A valine on a β-strand of the chemotaxis protein CheW, from Clostridiaceae, presents a nonpolar side chain in a stretch otherwise marked by acidic residues. CheW is the target here, and the binder is a nanobody placed over that valine. All structures and effects described are computed predictions, plausible but not confirmed by measurement.

Target sequence: MSTAGIDDRKVVVFKIGNEEYATNIGQVERILEFQKITKIPDAPDYLKGVTNCLGRIVPVIDLKKRFGLSDTNVSEGSKIIIAKQDQGDIGLIVDTVSEVIDISDEMMTPPPEIIVGIVKKYIKGLINMDTRIIINLNLGRILSFGEREAIEEMIN

Starting nanobody: EVQLQASGGGLVQPGGSLRLSCAASGITFSDYFVSWYRQAPGKQREVVATINNDGKTRYQDSVEGRFTISRDMAKNTVYLQMNSLKPEDTAVYFCNALHAEQLSEEYWGQGTQVTVSS

Numbering runs sequentially along each chain, not by an antibody scheme. At the start, the binder's Phe33 and Leu98 rest on the valine, target Val100, while its framework residue Tyr37 hydrogen-bonds to target Lys10 and Asp102.

## Trial 1: N96T

With N96T, the binder is predicted to bind about as before. Its Asn96, at the base of CDR3, only grazes target Lys10, and threonine makes no lasting contact, so little seems at stake. The starting design remains the current lead.

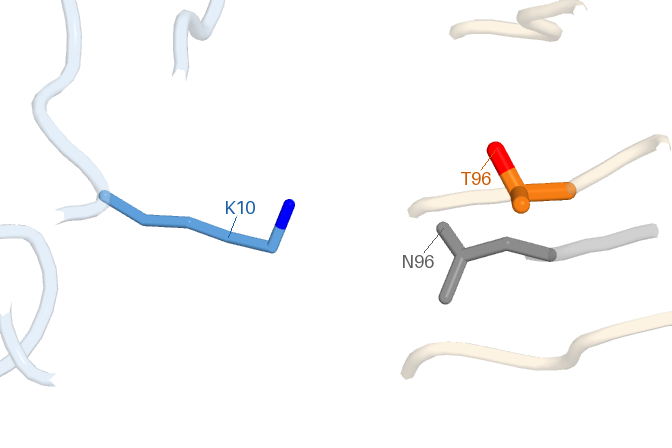
N96T near target Lys10, with the old side chain gray, the new one orange and target residues blue. Each close-up shows one of several predicted models, with close polar atoms joined by dashes; the text goes by what most predictions agree on, which may be fewer bonds.

## Trial 2: F33Y+A100T+E106R

The F33Y+A100T+E106R variant is expected to associate far less readily than the current lead and is dropped. Beforehand, Phe33 in CDR1 covers target Val100, while in CDR3 Ala100 brushes target Ile31 and Glu106 forms a salt bridge with target Lys10. The variant has no dependable binding geometry. An arginine facing that lysine is a plausible cause, but the replacements are not separated.

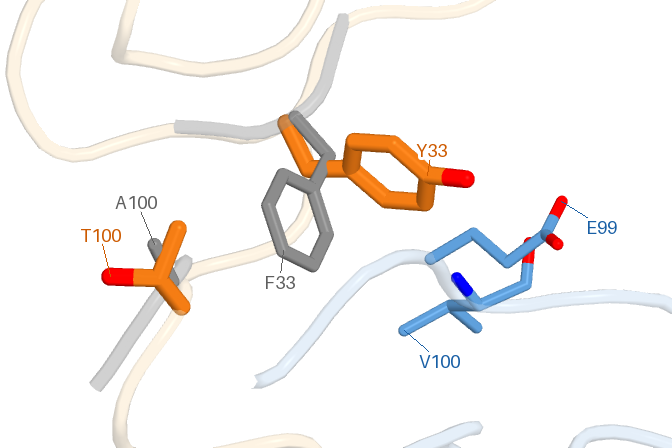
F33Y and A100T, overlaid on the earlier pose, with target Glu99 and Val100.

## Trial 3: N96D+L98W+E101G+L103G

The mutant N96D+L98W+E101G+L103G is modelled as strongly affinity-reducing and is set aside. In the lead's CDR3, Leu98 touches target Val100, Glu101 pairs backbone to backbone with target Ile31, and Leu103 lies on a hydrophobic patch of target Val12, Ile25, Val28 and Ile31. The mutant cannot be placed reliably. The glycines may uncover the patch and loosen the loop, and tryptophan may crowd its neighbours.

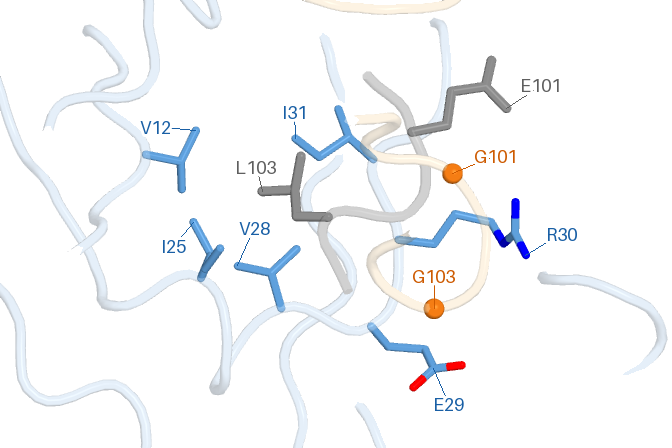
L103G and E101G, superimposed on the earlier pose, with target Val12, Ile25, Val28 and Ile31.

## Trial 4: F33I

For F33I, predicted affinity is essentially flat. Isoleucine lies against target Val100 as phenylalanine does, and binder Leu98 gains contact with target Ile25. This CDR1 contact apparently does not require an aromatic ring. The lead keeps Phe33.

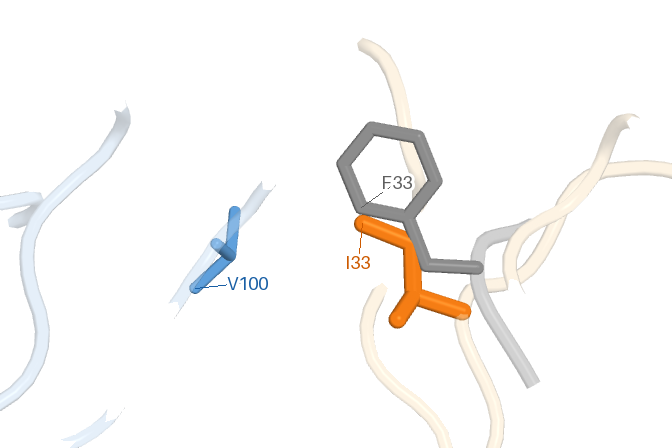
F33I beside target Val100.

## Trial 5: L98K

With L98K, the binder is predicted to bind far less avidly. Its Leu98 normally meets target Val100, and with lysine no credible complex emerges. The likely reason is the cost of stripping water from a charge set against a nonpolar surface. Leucine stays.

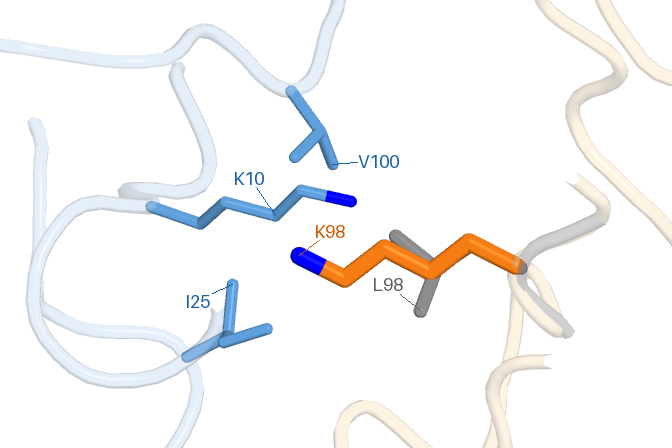
L98K, laid over the earlier pose, with target Lys10, Ile25 and Val100.

## Trial 6: R58E

The R58E variant is computed to associate much less readily than the current lead. Arg58 in CDR2 lies along target Glu99 and forms a salt bridge with it, despite the nearby target Arg132. Glutamate leaves the binder without a convincing placement, probably because attraction to that acidic partner becomes repulsion. Arginine is retained.

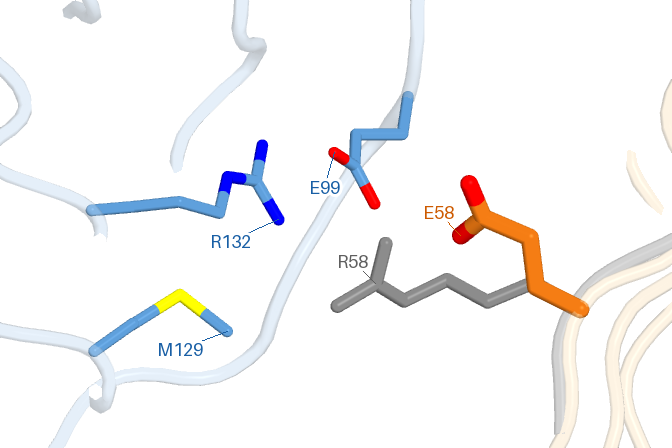
R58E, overlaid on the earlier pose, with target Glu99, Met129 and Arg132.

## Trial 7: F33V+N52T+E101K

Prediction classes F33V+N52T+E101K as strongly affinity-reducing, and it is discarded. The replacements affect binder Phe33 on target Val100, the hydrogen bond from CDR2 Asn52 to the backbone of target Ser98, and binder Glu101 beside target Ile31 and Glu33. No trustworthy pose results, and the contacts do not show which change is responsible.

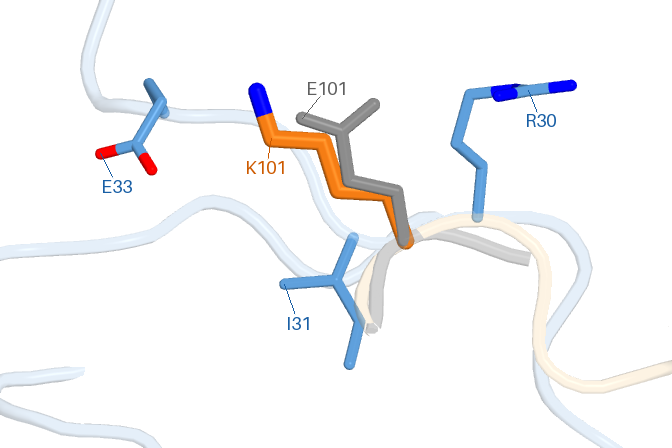
E101K, superimposed on the earlier pose, with target Arg30, Ile31 and Glu33.

## Trial 8: L103Y

For L103Y, predicted affinity goes up. The CDR3 tyrosine keeps leucine's contacts with target Val12, Ile25 and Val28, and exchanges Ile31 for Val100. Its larger ring seems to link the hydrophobic patch to the central valine, outweighing a lost hydrogen bond between binder Gln102 and target Arg30. This variant becomes the current lead.

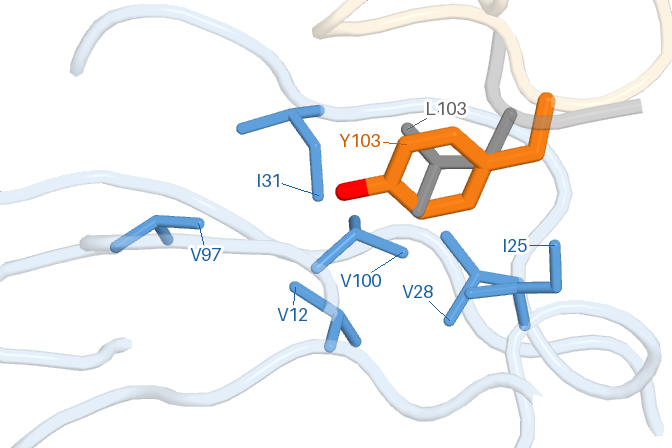
L103Y among target Val12, Ile25, Val28, Ile31, Val97 and Val100.

## Trial 9: F33M+R58T+Y103T

With F33M+R58T+Y103T, the binder is expected to bind much less avidly, so the lead stands. In that lead, binder Phe33 contacts target Glu99 and Val100, and binder Arg58 now leans on target Met129 and pairs with Asp130. The variant's position is uncertain. Threonine can supply neither arginine's charge nor tyrosine's reach across the patch, and either loss could contribute.

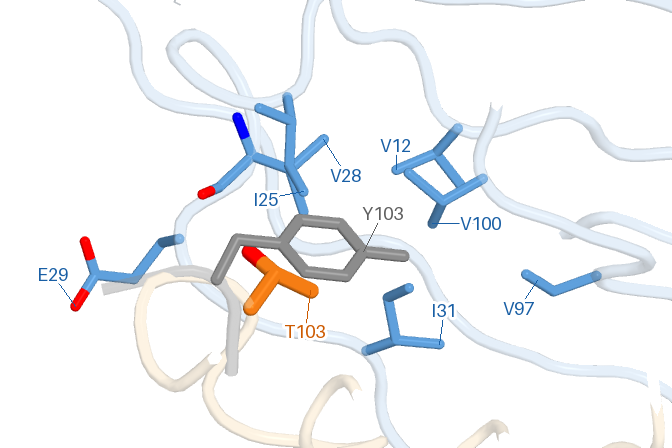
Y103T with target Val12, Ile25, Val28, Ile31 and Val100.

## Trial 10: N53S+T57L+R58K+Y103L

The N53S+T57L+R58K+Y103L variant is predicted to associate far less readily and is not kept. Binder positions 53 and 57 make no stable target contact before or after. Binder Lys58 pairs with target Glu99 instead of Asp130, and binder Leu103 gives up target Val100 for Ile31.

The pose shifts: binder Asp61 meets target Asp130 and binder Gln102 regains its bond to target Arg30, but binder Phe33 leaves target Glu99 and framework Val47 leaves target Asp102. Conserving charge and hydrophobicity evidently need not conserve the fit.

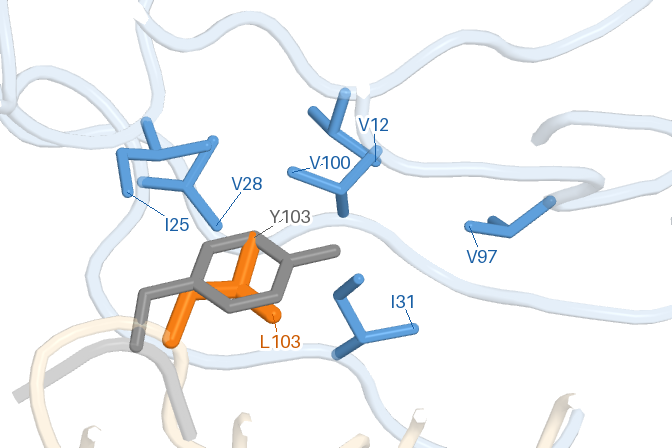
Y103L among target Val12, Ile25, Val28, Ile31, Val97 and Val100.

## Trial 11: E101N

The mutant E101N is modelled as affinity-enhancing. Asparagine preserves both the backbone hydrogen bond and the packing with target Ile31, while removing a negative charge near target Glu33. Relief of that repulsion is the likely gain, and Asn101 joins the current lead.

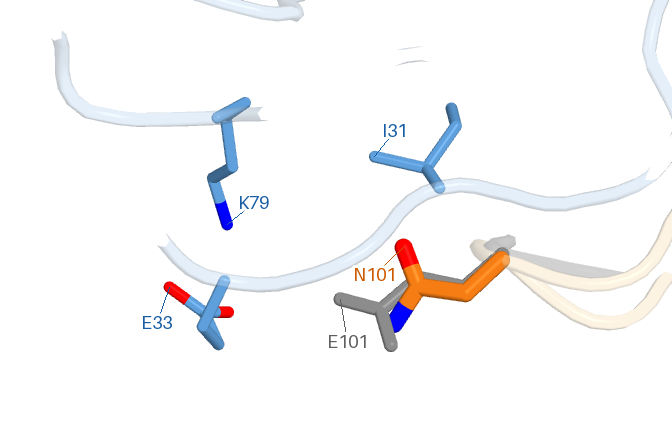
E101N with target Ile31, Glu33 and Lys79.

## Trial 12: N52Y+G55D+Q102L

For N52Y+G55D+Q102L, computed affinity rises, and all three replacements carry forward. Binder Asn52 by now only skims target Ser98 and Glu99, whereas tyrosine lies against Glu99 and hydrogen-bonds to the backbone of target Val100. Binder Leu102 turns a glancing contact into packing on target Arg30, presumably along its aliphatic stem. Binder position 55 has no persistent contact either way, so the other two are likelier contributors, though neither is isolated.

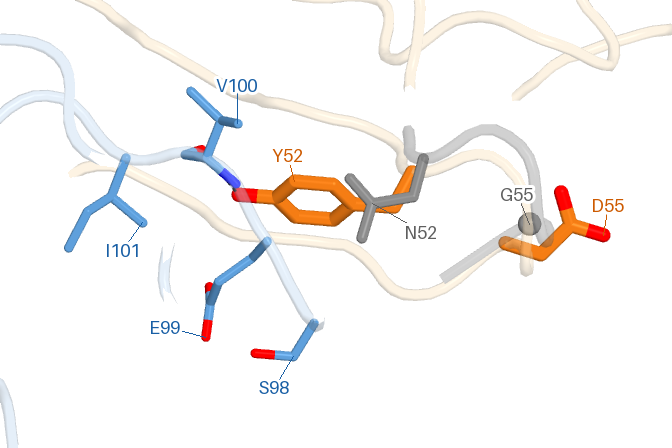
N52Y and G55D with target Ser98, Glu99, Val100 and Ile101.

## Trial 13: F33Y+N53S+D54P+A100S

With F33Y+N53S+D54P+A100S, the binder is predicted to bind more avidly, and it becomes the current lead. Its Tyr33 covers target Glu99 as well as Val100, while its Ser100, like alanine, merely brushes target Ile31. Binder Ser53 and Pro54 make no steady contact but may reshape CDR2, since its Lys56 now lies on target Ser98 and Glu99 and forms a salt bridge with the latter. F33Y also appears in trial 2, a reminder that a group's result need not apply to each member.

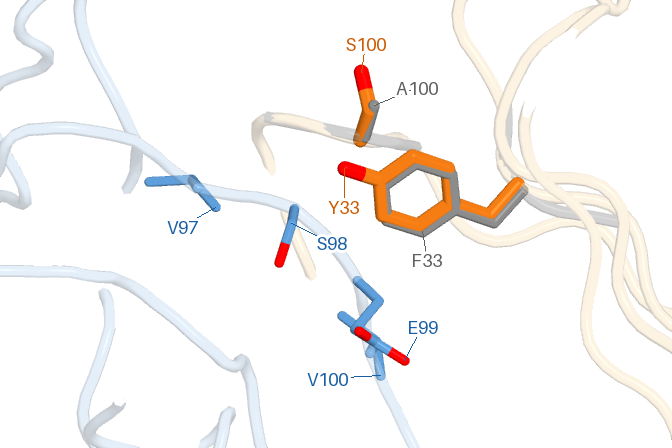
F33Y and A100S with target Val97, Ser98, Glu99 and Val100.

## Trial 14: R58N+S100N+L102I+Y103L

The R58N+S100N+L102I+Y103L variant is expected to associate far less readily and is rejected. Binder Asn58 loses target Met129 and scarcely reaches Glu99 and Ile101. The lead's Tyr103 now spans the whole patch plus target Val100, and leucine again forfeits that valine. Binder positions 100 and 102 keep their contacts, so suspicion falls on 58 and 103.

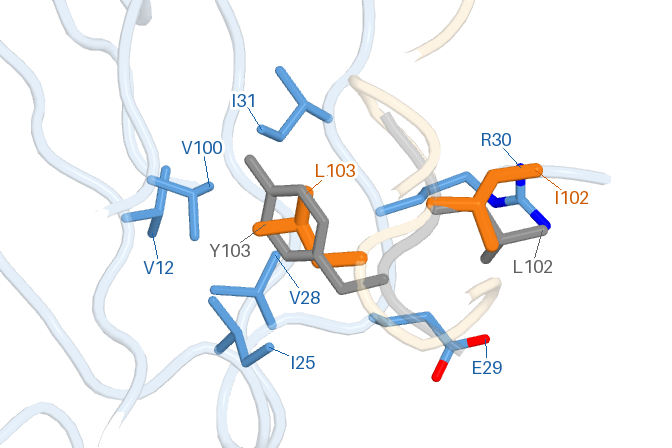
Y103L and L102I with target Val12, Ile25, Val28, Arg30, Ile31 and Val100.

## Trial 15: R58F+S100T+E106A

Prediction classes R58F+S100T+E106A as strongly affinity-reducing, and the lead is unchanged. The binder loses the arginine that rests on target Met129 and the glutamate that pairs with target Lys10, while its Ser100 has little contact to lose. No reliable complex is found, and the removal of either charged residue could explain it.

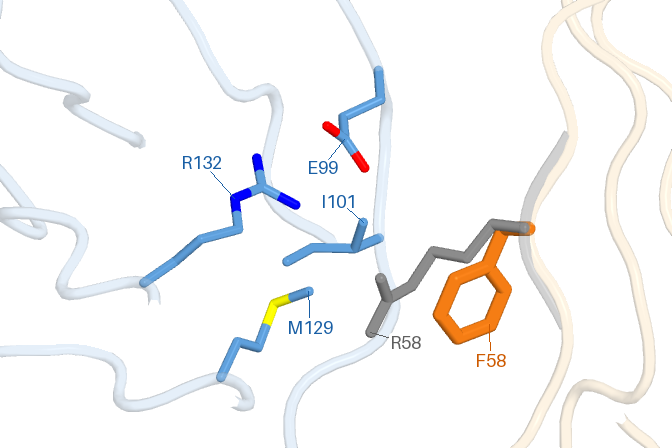
R58F, laid over the earlier pose, with target Glu99, Ile101, Met129 and Arg132.

## What the site favors

The best design is that of trial 13, carrying F33Y+N52Y+N53S+D54P+G55D+A100S+E101N+Q102L+L103Y. It is predicted to bind far better than the start, through a confidently modelled interface.

Final nanobody: EVQLQASGGGLVQPGGSLRLSCAASGITFSDYYVSWYRQAPGKQREVVATIYSPDKTRYQDSVEGRFTISRDMAKNTVYLQMNSLKPEDTAVYFCNALHSNLYSEEYWGQGTQVTVSS

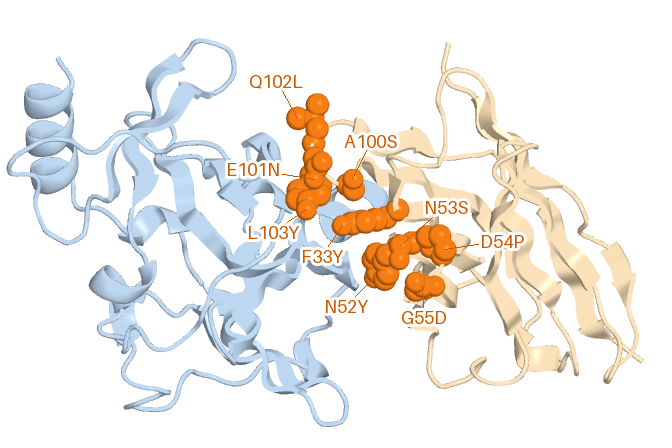
The final complex, with the target pale blue, the binder pale orange and side chains that differ from the start as orange spheres.

The predictions favor a binder that surrounds target Val100 with nonpolar surface. Single replacements support leucine over lysine at binder position 98, and tyrosine over leucine at 103, where the ring also covers target Val12, Ile25, Val28 and Ile31. They also support a neutral asparagine at 101, paired with the backbone of target Ile31. Binder Tyr33 and Tyr52 over target Glu99 and Val100, and binder Leu102 against target Arg30, are favored only as parts of groups.

Around this core, the favored design sets binder Lys56 against target Glu99, binder Glu106 against target Lys10, binder Tyr37 against target Asp102, and binder Arg58 against target Met129. Every variant lacking Arg58 fares far worse, although only glutamate is tried alone. The predictions argue most directly against lysine at binder position 98 and an acid at 58 or 101, and more tentatively against a small side chain at 103 or the loss of the acid at 106.